Side-chain swaps in a minibinder against ribosomal protein bS20

The target was bS20, an RNA-binding protein of the bacterial small ribosomal subunit. Its site was a helical surface rich in arginine.

Target sequence: MANHLSALKRARQTTKRTATNRANTSSLRTQLRVLRETLEKGDKAAAEQIYRQTVSALDKAIQKGTLHENTASRYKSRLGKRVSAIK

Starting binder, 92 residues: SEEEEKKEKARKKAKKLRKRIRKAIRNGVPVEDVIALIEELGKIYIDAGVDAADIVEDKYDALKENYQDPESRRLIRRARRRYRRRRRRAAQ

Backbone model:
């Protein structure tokens, strides 16, 4: 039987893979990732377009019951401010 | 001015660190290591007097989205509380 140290190392690696897989399978998570990447590039026109798509995705998540309205509102506010700050 | 130079130096350092954080999340780096990077980011902004709460909070949002196991959730929540407390003290 593997010792405790080996088991802890395997558990950490499994958590890492799980987090990556969940990020890749979520449509809303993918939309948020794309917006954040675009914000870092500083392309204001692209960020504005993707932000509108992200707002639509957030609203759909509210309608499906997978996201609370307060959480979606916070996302819109924070990300919107970042889009507006692009020069 | 010296204050604006300090802020601009901090913004350049923070930009490099934001890139490291984004890559770390994409690559599935252990949550504790990503938290340490985000805490460093918050400290850079607070120490320089740059108002970047929306940026730091968004990094914690992204972290929560990518690390959903209960232990990670607990660690992220504690780190957010530490950042918010530090920010409040700096504003006093």
């Amino acid at each position: 039987m593997a010792n405790h140290l080996s088991a802890l190392k395997r558990a950490r690696q499994t958590t890492k893979r799980t987090a990556t897989n969940r990020a890749n399978t979520s449509s809303l998570r993918t939309q948020l990732r794309v917006l954040r990447e675009t914000l870092e590039k500083g392309d204001k026109a692209a960020a504005e377009q993707i932000y509108r798509q992200t707002v639509s995705a957030l609203d759909k998540a509210i309608q499906k019951g997978t996201l609370h309205e307060n959480t979606a509102s916070r996302y819109k506010s924070r990300l919107g401010k970042r889009v507006s700050a692009i020069k | 001015s010296e204050e604006e130079e300090k802020k601009e130096k901090a913004r350049k350092k923070a930009k490099k660190l934001r890139k490291r954080i984004r890559k770390a999340i994409r690559n599935g780096v252990p949550v504790e290591d990503v938290i340490a990077l985000i805490e460093e980011l918050g400290k850079i902004y607070i120490d320089a007097g740059v108002d970047a709460a929306d940026i730091v909070e968004d990094k914690y949002d992204a972290l929560k989205e990518n690390y959903q196991d209960p232990e990670s959730r607990r660690l992220i929540r504690r780190a957010r509380r530490r950042y918010r407390r530090r920010r409040r003290r700096a504003a006093q």

The binder's third helix initially supplied most contacts, setting Asp54, Glu57, Asp58, Asp61 and Glu65 against basic target residues, while binder Arg18 and Lys59 paired with target Glu40. All structures and outcomes described here were predicted computationally and remain unverified by experiment.

1. Introducing p.Ala62Arg and p.Tyr67Thr greatly weakened predicted binding. Binder Ala62 had rested against target Arg36, whereas loop residue Tyr67 had no steady partner. The variant could not be placed reliably, plausibly because a long, positive side chain at position 62 would crowd and repel that arginine.

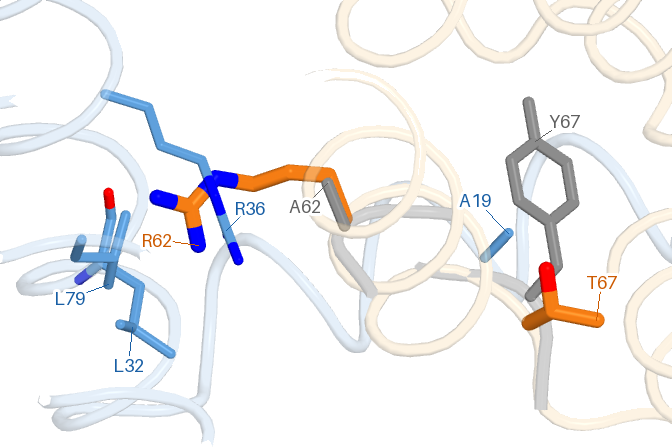
The p.Ala62Arg and p.Tyr67Thr swaps, with old side chains gray, new ones orange, and target Leu32, Arg36 and Leu79 blue. The close-ups each come from a single predicted structure, whose polar contacts are dashed; the text follows the consensus of the predictions, so the two can differ.

2. With p.Lys13Arg, p.Arg18Gly, p.Lys23Gln and p.Gln68Asp, the binder was predicted to bind less readily. Glycine at position 18, in the first helix, gave up a salt bridge to target Glu40, although binder Arg22 gained bridges to target Glu37 and Glu40. The other new residues made no lasting contact, and no single cause was isolated.

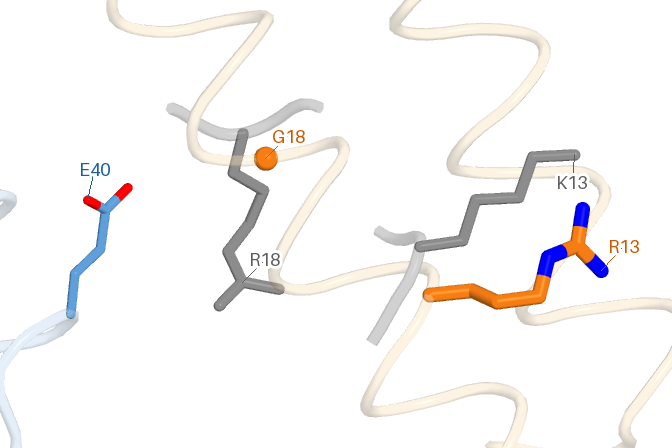
The p.Arg18Gly and p.Lys13Arg swaps with target Glu40.

3. The combination of p.Asp54Tyr, p.Glu65Gln and p.Asn66Glu seemed to help predicted binding. Along the third helix, Tyr54 lay against target Lys81 and Arg82, replacing aspartate's contacts with Arg78 and Lys81. Gln65 traded glutamate's contacts with target Arg29, Arg36 and Tyr75 for a hydrogen bond to Arg36, while previously unengaged position 66 gained a salt bridge to target Arg33. The aromatic packing and new charge pair may have outweighed the losses. This became the best design so far.

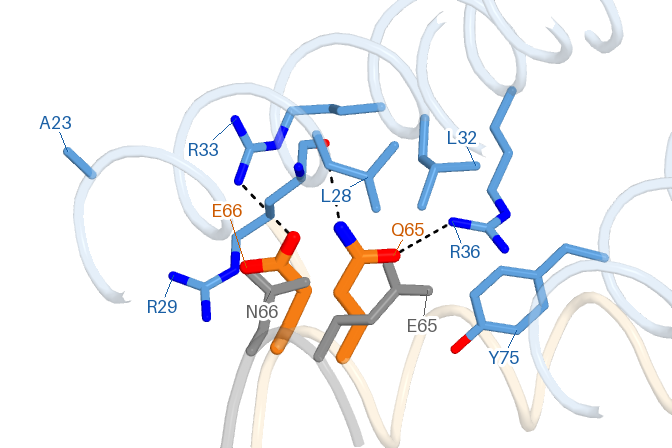
The p.Glu65Gln and p.Asn66Glu swaps with target Arg29, Arg33, Arg36 and Tyr75.

4. The swaps p.Gln65Tyr, p.Glu66Trp and p.Arg84Trp were notable for severely impairing modelled binding. No dependable arrangement emerged. Binder Gln65 had hydrogen-bonded to target Arg36, and binder Arg84 had sat near target Arg78. Replacing Glu66, the partner of target Arg33, with a bulky neutral ring was one plausible cause.

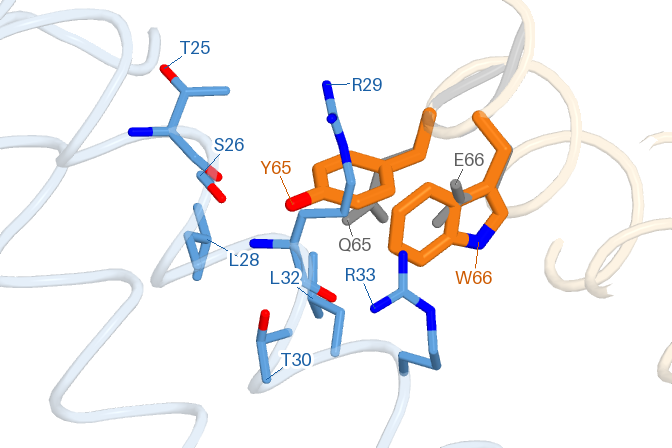
The p.Gln65Tyr and p.Glu66Trp swaps with target Leu28, Arg29, Leu32 and Arg33.

5. For the p.Arg18Gly and p.Arg86Ala variant, computed binding strength shrank. Position 18 again lost its salt bridge to target Glu40, against which binder Arg22 now packed. Position 86 had no steady contact before or after, so the lost bridge was the more visible, though unproven, explanation.

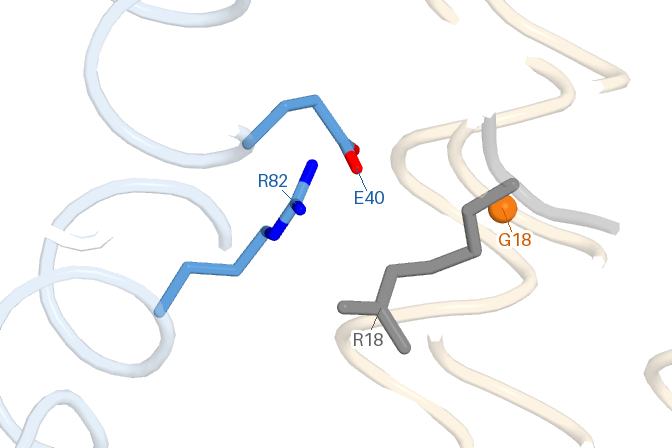
The p.Arg18Gly swap with target Glu40 and Arg82.

6. Introducing p.Lys59Ala and p.Glu66Asn greatly weakened predicted binding. The swaps removed the charges that had paired with target Glu40 and Arg33, respectively, and the binder's placement became uncertain. Since the starting design had docked with Asn66, losing Lys59 probably contributed.

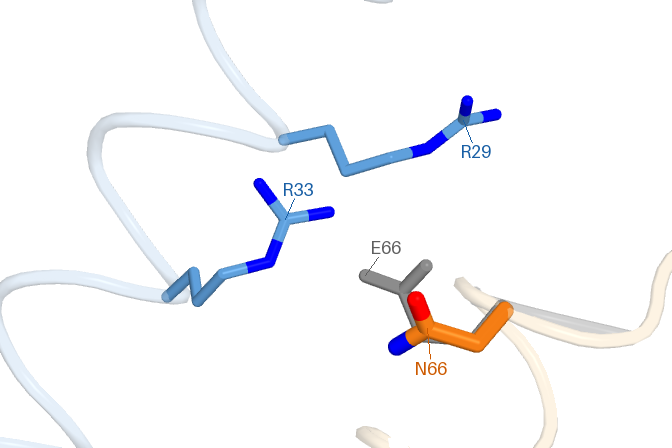
The p.Glu66Asn swap with target Arg29 and Arg33.

7. Carrying p.Arg18Lys and p.Arg84Glu, the binder was expected to bind far less readily. No convincing complex formed in the model. The earlier contacts did not explain this: lysine preserved the charge facing target Glu40, and glutamate should have relieved repulsion near target Arg78.

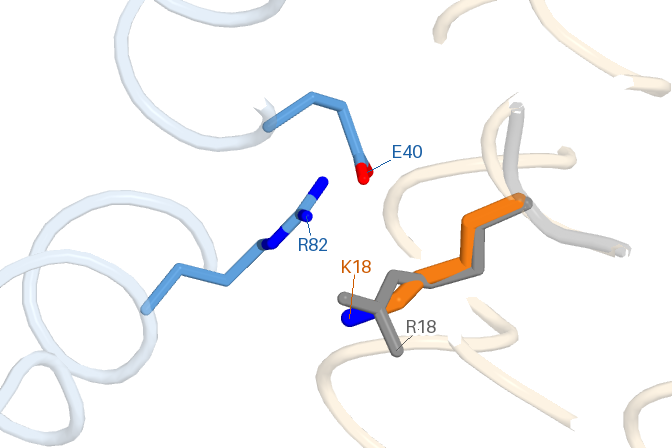
The p.Arg18Lys swap with target Glu40 and Arg82.

8. Together, p.Arg26Lys, p.Tyr54Ile and p.Glu66Arg seemed to hurt predicted binding badly. The bound geometry was unresolved. Lys26 kept the charge that had paired with target Glu37, but Ile54 lacked the ring that had lain against target Lys81 and Arg82, and Arg66 presumably turned attraction to target Arg33 into repulsion.

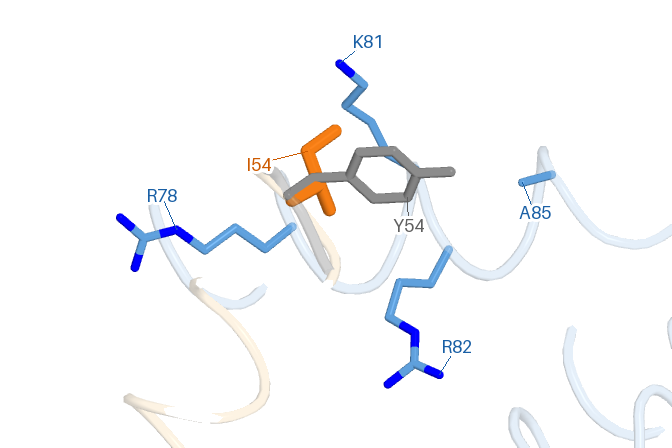
The p.Tyr54Ile swap with target Arg78, Lys81 and Arg82.

9. The pair p.Arg18Gln and p.Glu57Asp merited attention for sharply impairing modelled binding. Position 18 exchanged its salt bridge to target Glu40 for a hydrogen bond to target Arg82, while binder Arg22 took up a bridge to Glu40. The shorter Asp57 retained both packing and charge pairing with target Arg78. These modest changes did not account for so large a decline.

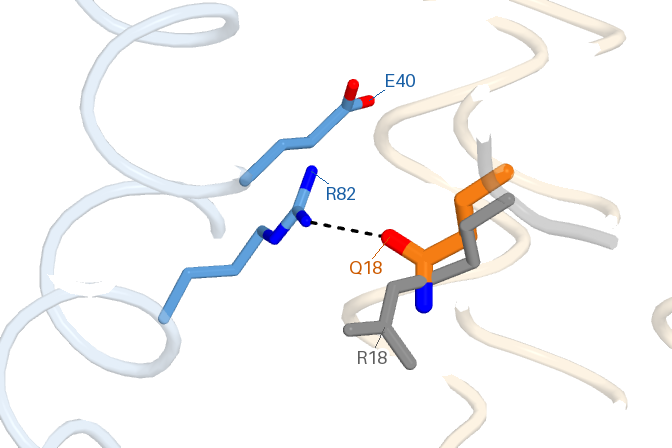
The p.Arg18Gln swap with target Glu40 and Arg82.

10. For the p.Asp58Glu, p.Lys59Asn and p.Gln65Val variant, computed binding strength fell steeply. No trustworthy placement was found. Binder Asp58 had bridged target Arg36 and Arg82 while touching Leu79, a fit that a longer acid might disturb. The other swaps removed the charge facing target Glu40 and a hydrogen-bonding partner for Arg36.

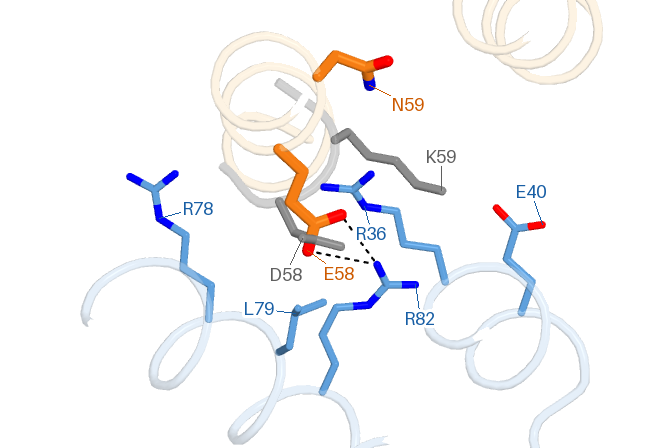
The p.Asp58Glu and p.Lys59Asn swaps with target Arg36, Glu40, Leu79 and Arg82.

11. Introducing p.Arg18Val, p.Asp58Leu and p.Arg80Met greatly weakened predicted binding. The interface was left undefined. Leu58 could not pair with target Arg36 and Arg82, nor Val18 with target Glu40. Any relief from removing the positive Arg80 near target Arg78 was apparently insufficient.

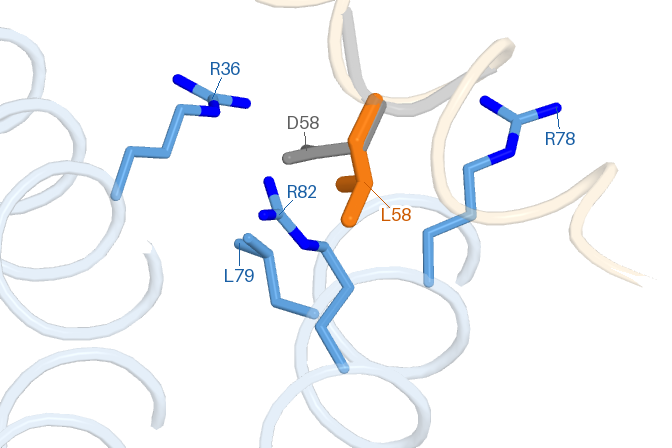
The p.Asp58Leu swap with target Arg36, Leu79 and Arg82.

12. With p.Tyr54Gln, p.Ile55Trp, p.Asp61Tyr and p.Gln65Asp, the binder was predicted to bind much less readily. It could not be positioned with confidence. The swaps removed Tyr54's ring, Asp61's salt bridge to target Arg78 and the amide bonded to target Arg36, and added bulk where Ile55 had grazed target Arg82. Any of these could have contributed.

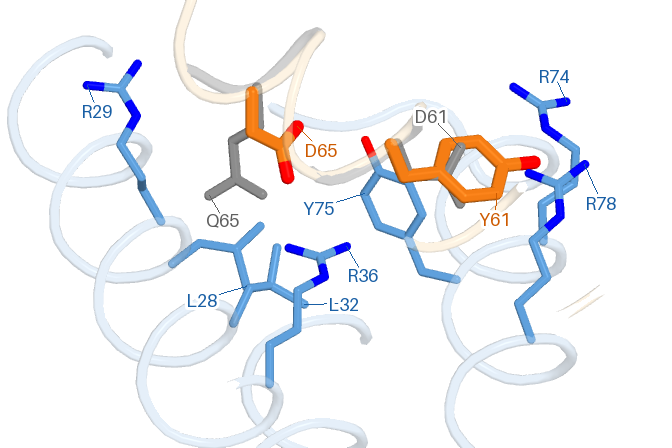
The p.Gln65Asp and p.Asp61Tyr swaps with target Arg36, Tyr75 and Arg78.

13. The combination of p.Arg18Gly, p.Glu32Lys, p.Ala52Glu and p.Gln68Asp seemed to help predicted binding. Position 18 lost its bridge to target Glu40 and binder Arg22 packed there, just as in variant 5, which had fared worse. Binder Lys32, Glu52 and Asp68 had no steady partners, so contacts did not explain the gain, although extra negative charge in the loops might suit a basic target. This became the best design so far.

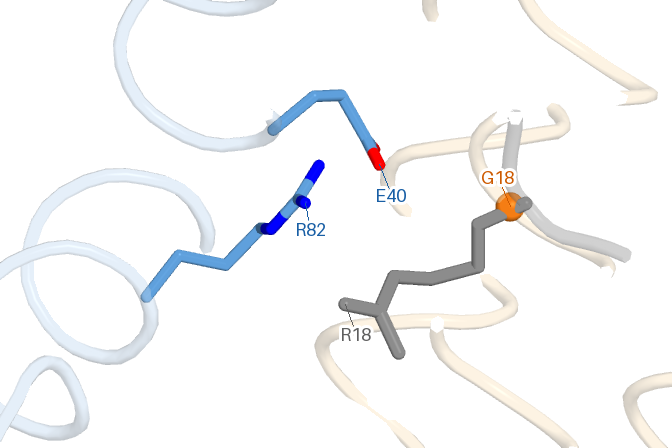
The p.Arg18Gly swap with target Glu40 and Arg82.

14. The swaps p.Lys64Ala and p.Gln65Tyr were notable for improving modelled binding. In place of glutamine's hydrogen bond to target Arg36, Tyr65 settled against target Leu28, Arg29, Leu32 and Tyr75, while position 64 remained unengaged. Covering this largely nonpolar patch probably helped, though neither swap was tested alone. The result also suggested that variant 4 had suffered from one or both tryptophans. Both swaps were carried forward.

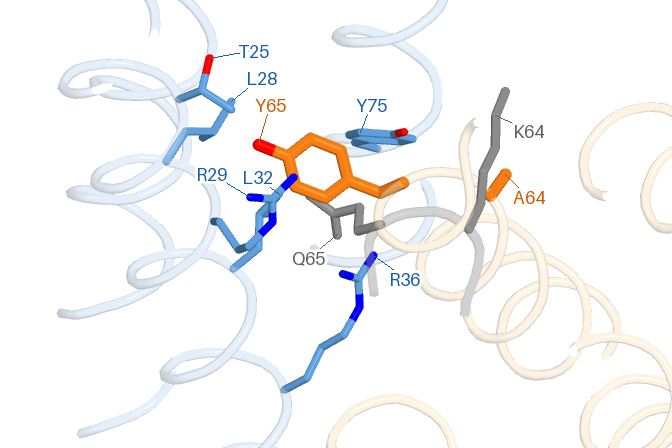
The p.Gln65Tyr and p.Lys64Ala swaps with target Leu28, Arg29, Leu32 and Tyr75.

15. For the p.Lys19Arg, p.Arg22Tyr, p.Ile55Glu and p.Lys59Gln variant, computed binding strength dropped sharply. No reliable complex emerged. Binder Lys19 had only brushed target Glu40, and Ile55 had leaned on target Arg82. Binder Arg22 and Lys59, however, had between them supplied the salt bridges to target Glu37 and Glu40, so neutralizing both was probably costly.

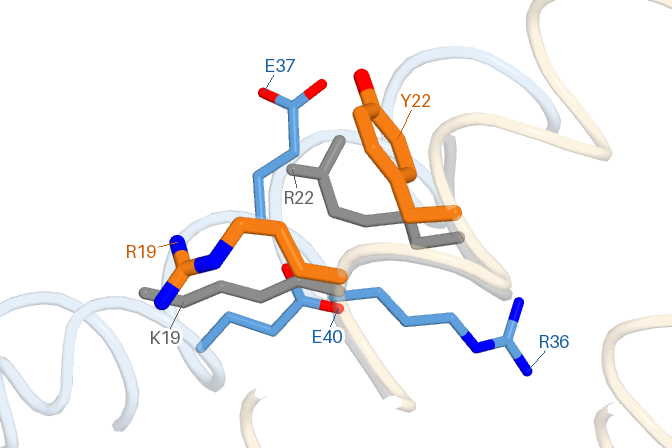
The p.Arg22Tyr and p.Lys19Arg swaps with target Glu37 and Glu40.

16. Introducing p.Gly18Met, p.Arg26Val and p.Tyr65Arg greatly weakened predicted binding. The binder's orientation became uncertain. Its Gly18 had scarcely reached target Glu40, and its Arg26 had lain against target Arg33. Arg65 was a likely liability, replacing the ring on the leucine patch with a positive charge near target Arg29 and Arg36.

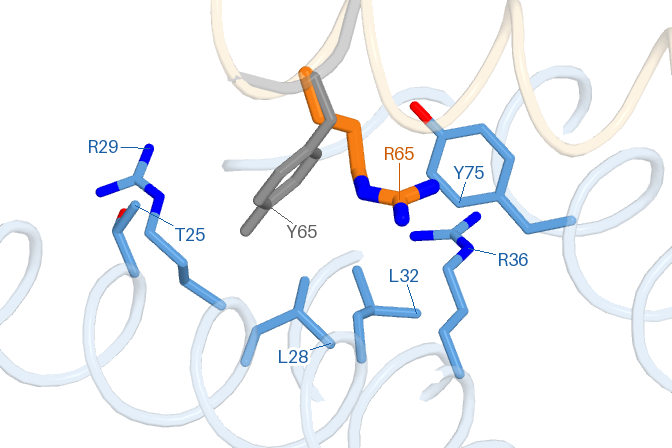
The p.Tyr65Arg swap with target Leu28, Arg29, Leu32 and Arg36.

17. Carrying p.Glu2Ala, p.Tyr54Asn, p.Tyr65Glu and p.Arg87Ala, the binder was expected to bind far less readily. It shifted on the target. Asn54 kept contact with target Lys81 but not Arg82, and Glu65 left the leucines, forming polar bonds to target Arg29, Arg36 and Tyr75. Binder Asp58 and Glu66 lost packing against target Leu79 and Arg29, respectively, while positions 2 and 87 stayed outside the interface. The polar bonds apparently could not replace the aromatic packing.

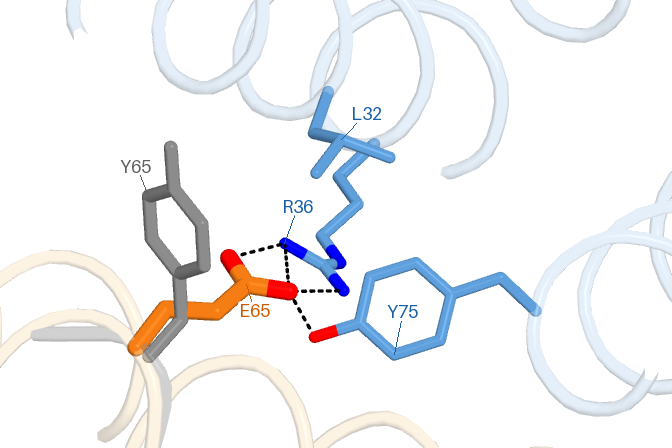
The p.Tyr65Glu swap with target Leu32, Arg36 and Tyr75.

Variant 14 was the best design overall, with far better predicted binding than the start and a confidently modelled interface. It carried p.Arg18Gly, p.Glu32Lys, p.Ala52Glu, p.Asp54Tyr, p.Lys64Ala, p.Glu65Tyr, p.Asn66Glu and p.Gln68Asp.

Final sequence: SEEEEKKEKARKKAKKLGKRIRKAIRNGVPVKDVIALIEELGKIYIDAGVDEAYIVEDKYDALAYEYDDPESRRLIRRARRRYRRRRRRAAQ

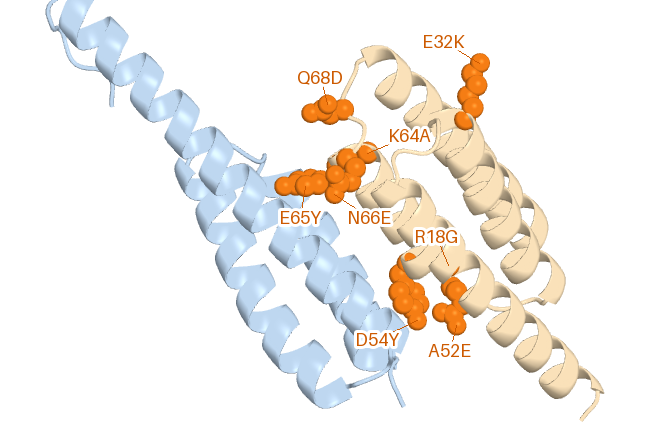
The whole final complex, with the target pale blue, the binder pale orange and side chains differing from the start as orange spheres.

Against this target, the predictions favored a third helix combining acids with aromatic rings. Binder Glu57 and Asp61 paired with target Arg78, binder Asp58 with target Arg36 and Arg82, and binder Glu66 with target Arg29 and Arg33. Tyrosine at binder position 54 covered target Lys81 and Arg82, and at position 65 it covered the patch around target Leu28, Leu32 and Tyr75. The binder's nonpolar Ile55 and small Ala62 fitted against target arginines, while its positive Arg22 and Lys59 met the target's acidic edge at Glu37 and Glu40.

The predictions disfavored variants that removed the charge at binder positions 58, 59, 61 or 66, lengthened Asp58, put arginine at position 62 or 65, or replaced either tyrosine with a nonaromatic residue. Because every variant combined swaps, these preferences for individual positions remained inferences.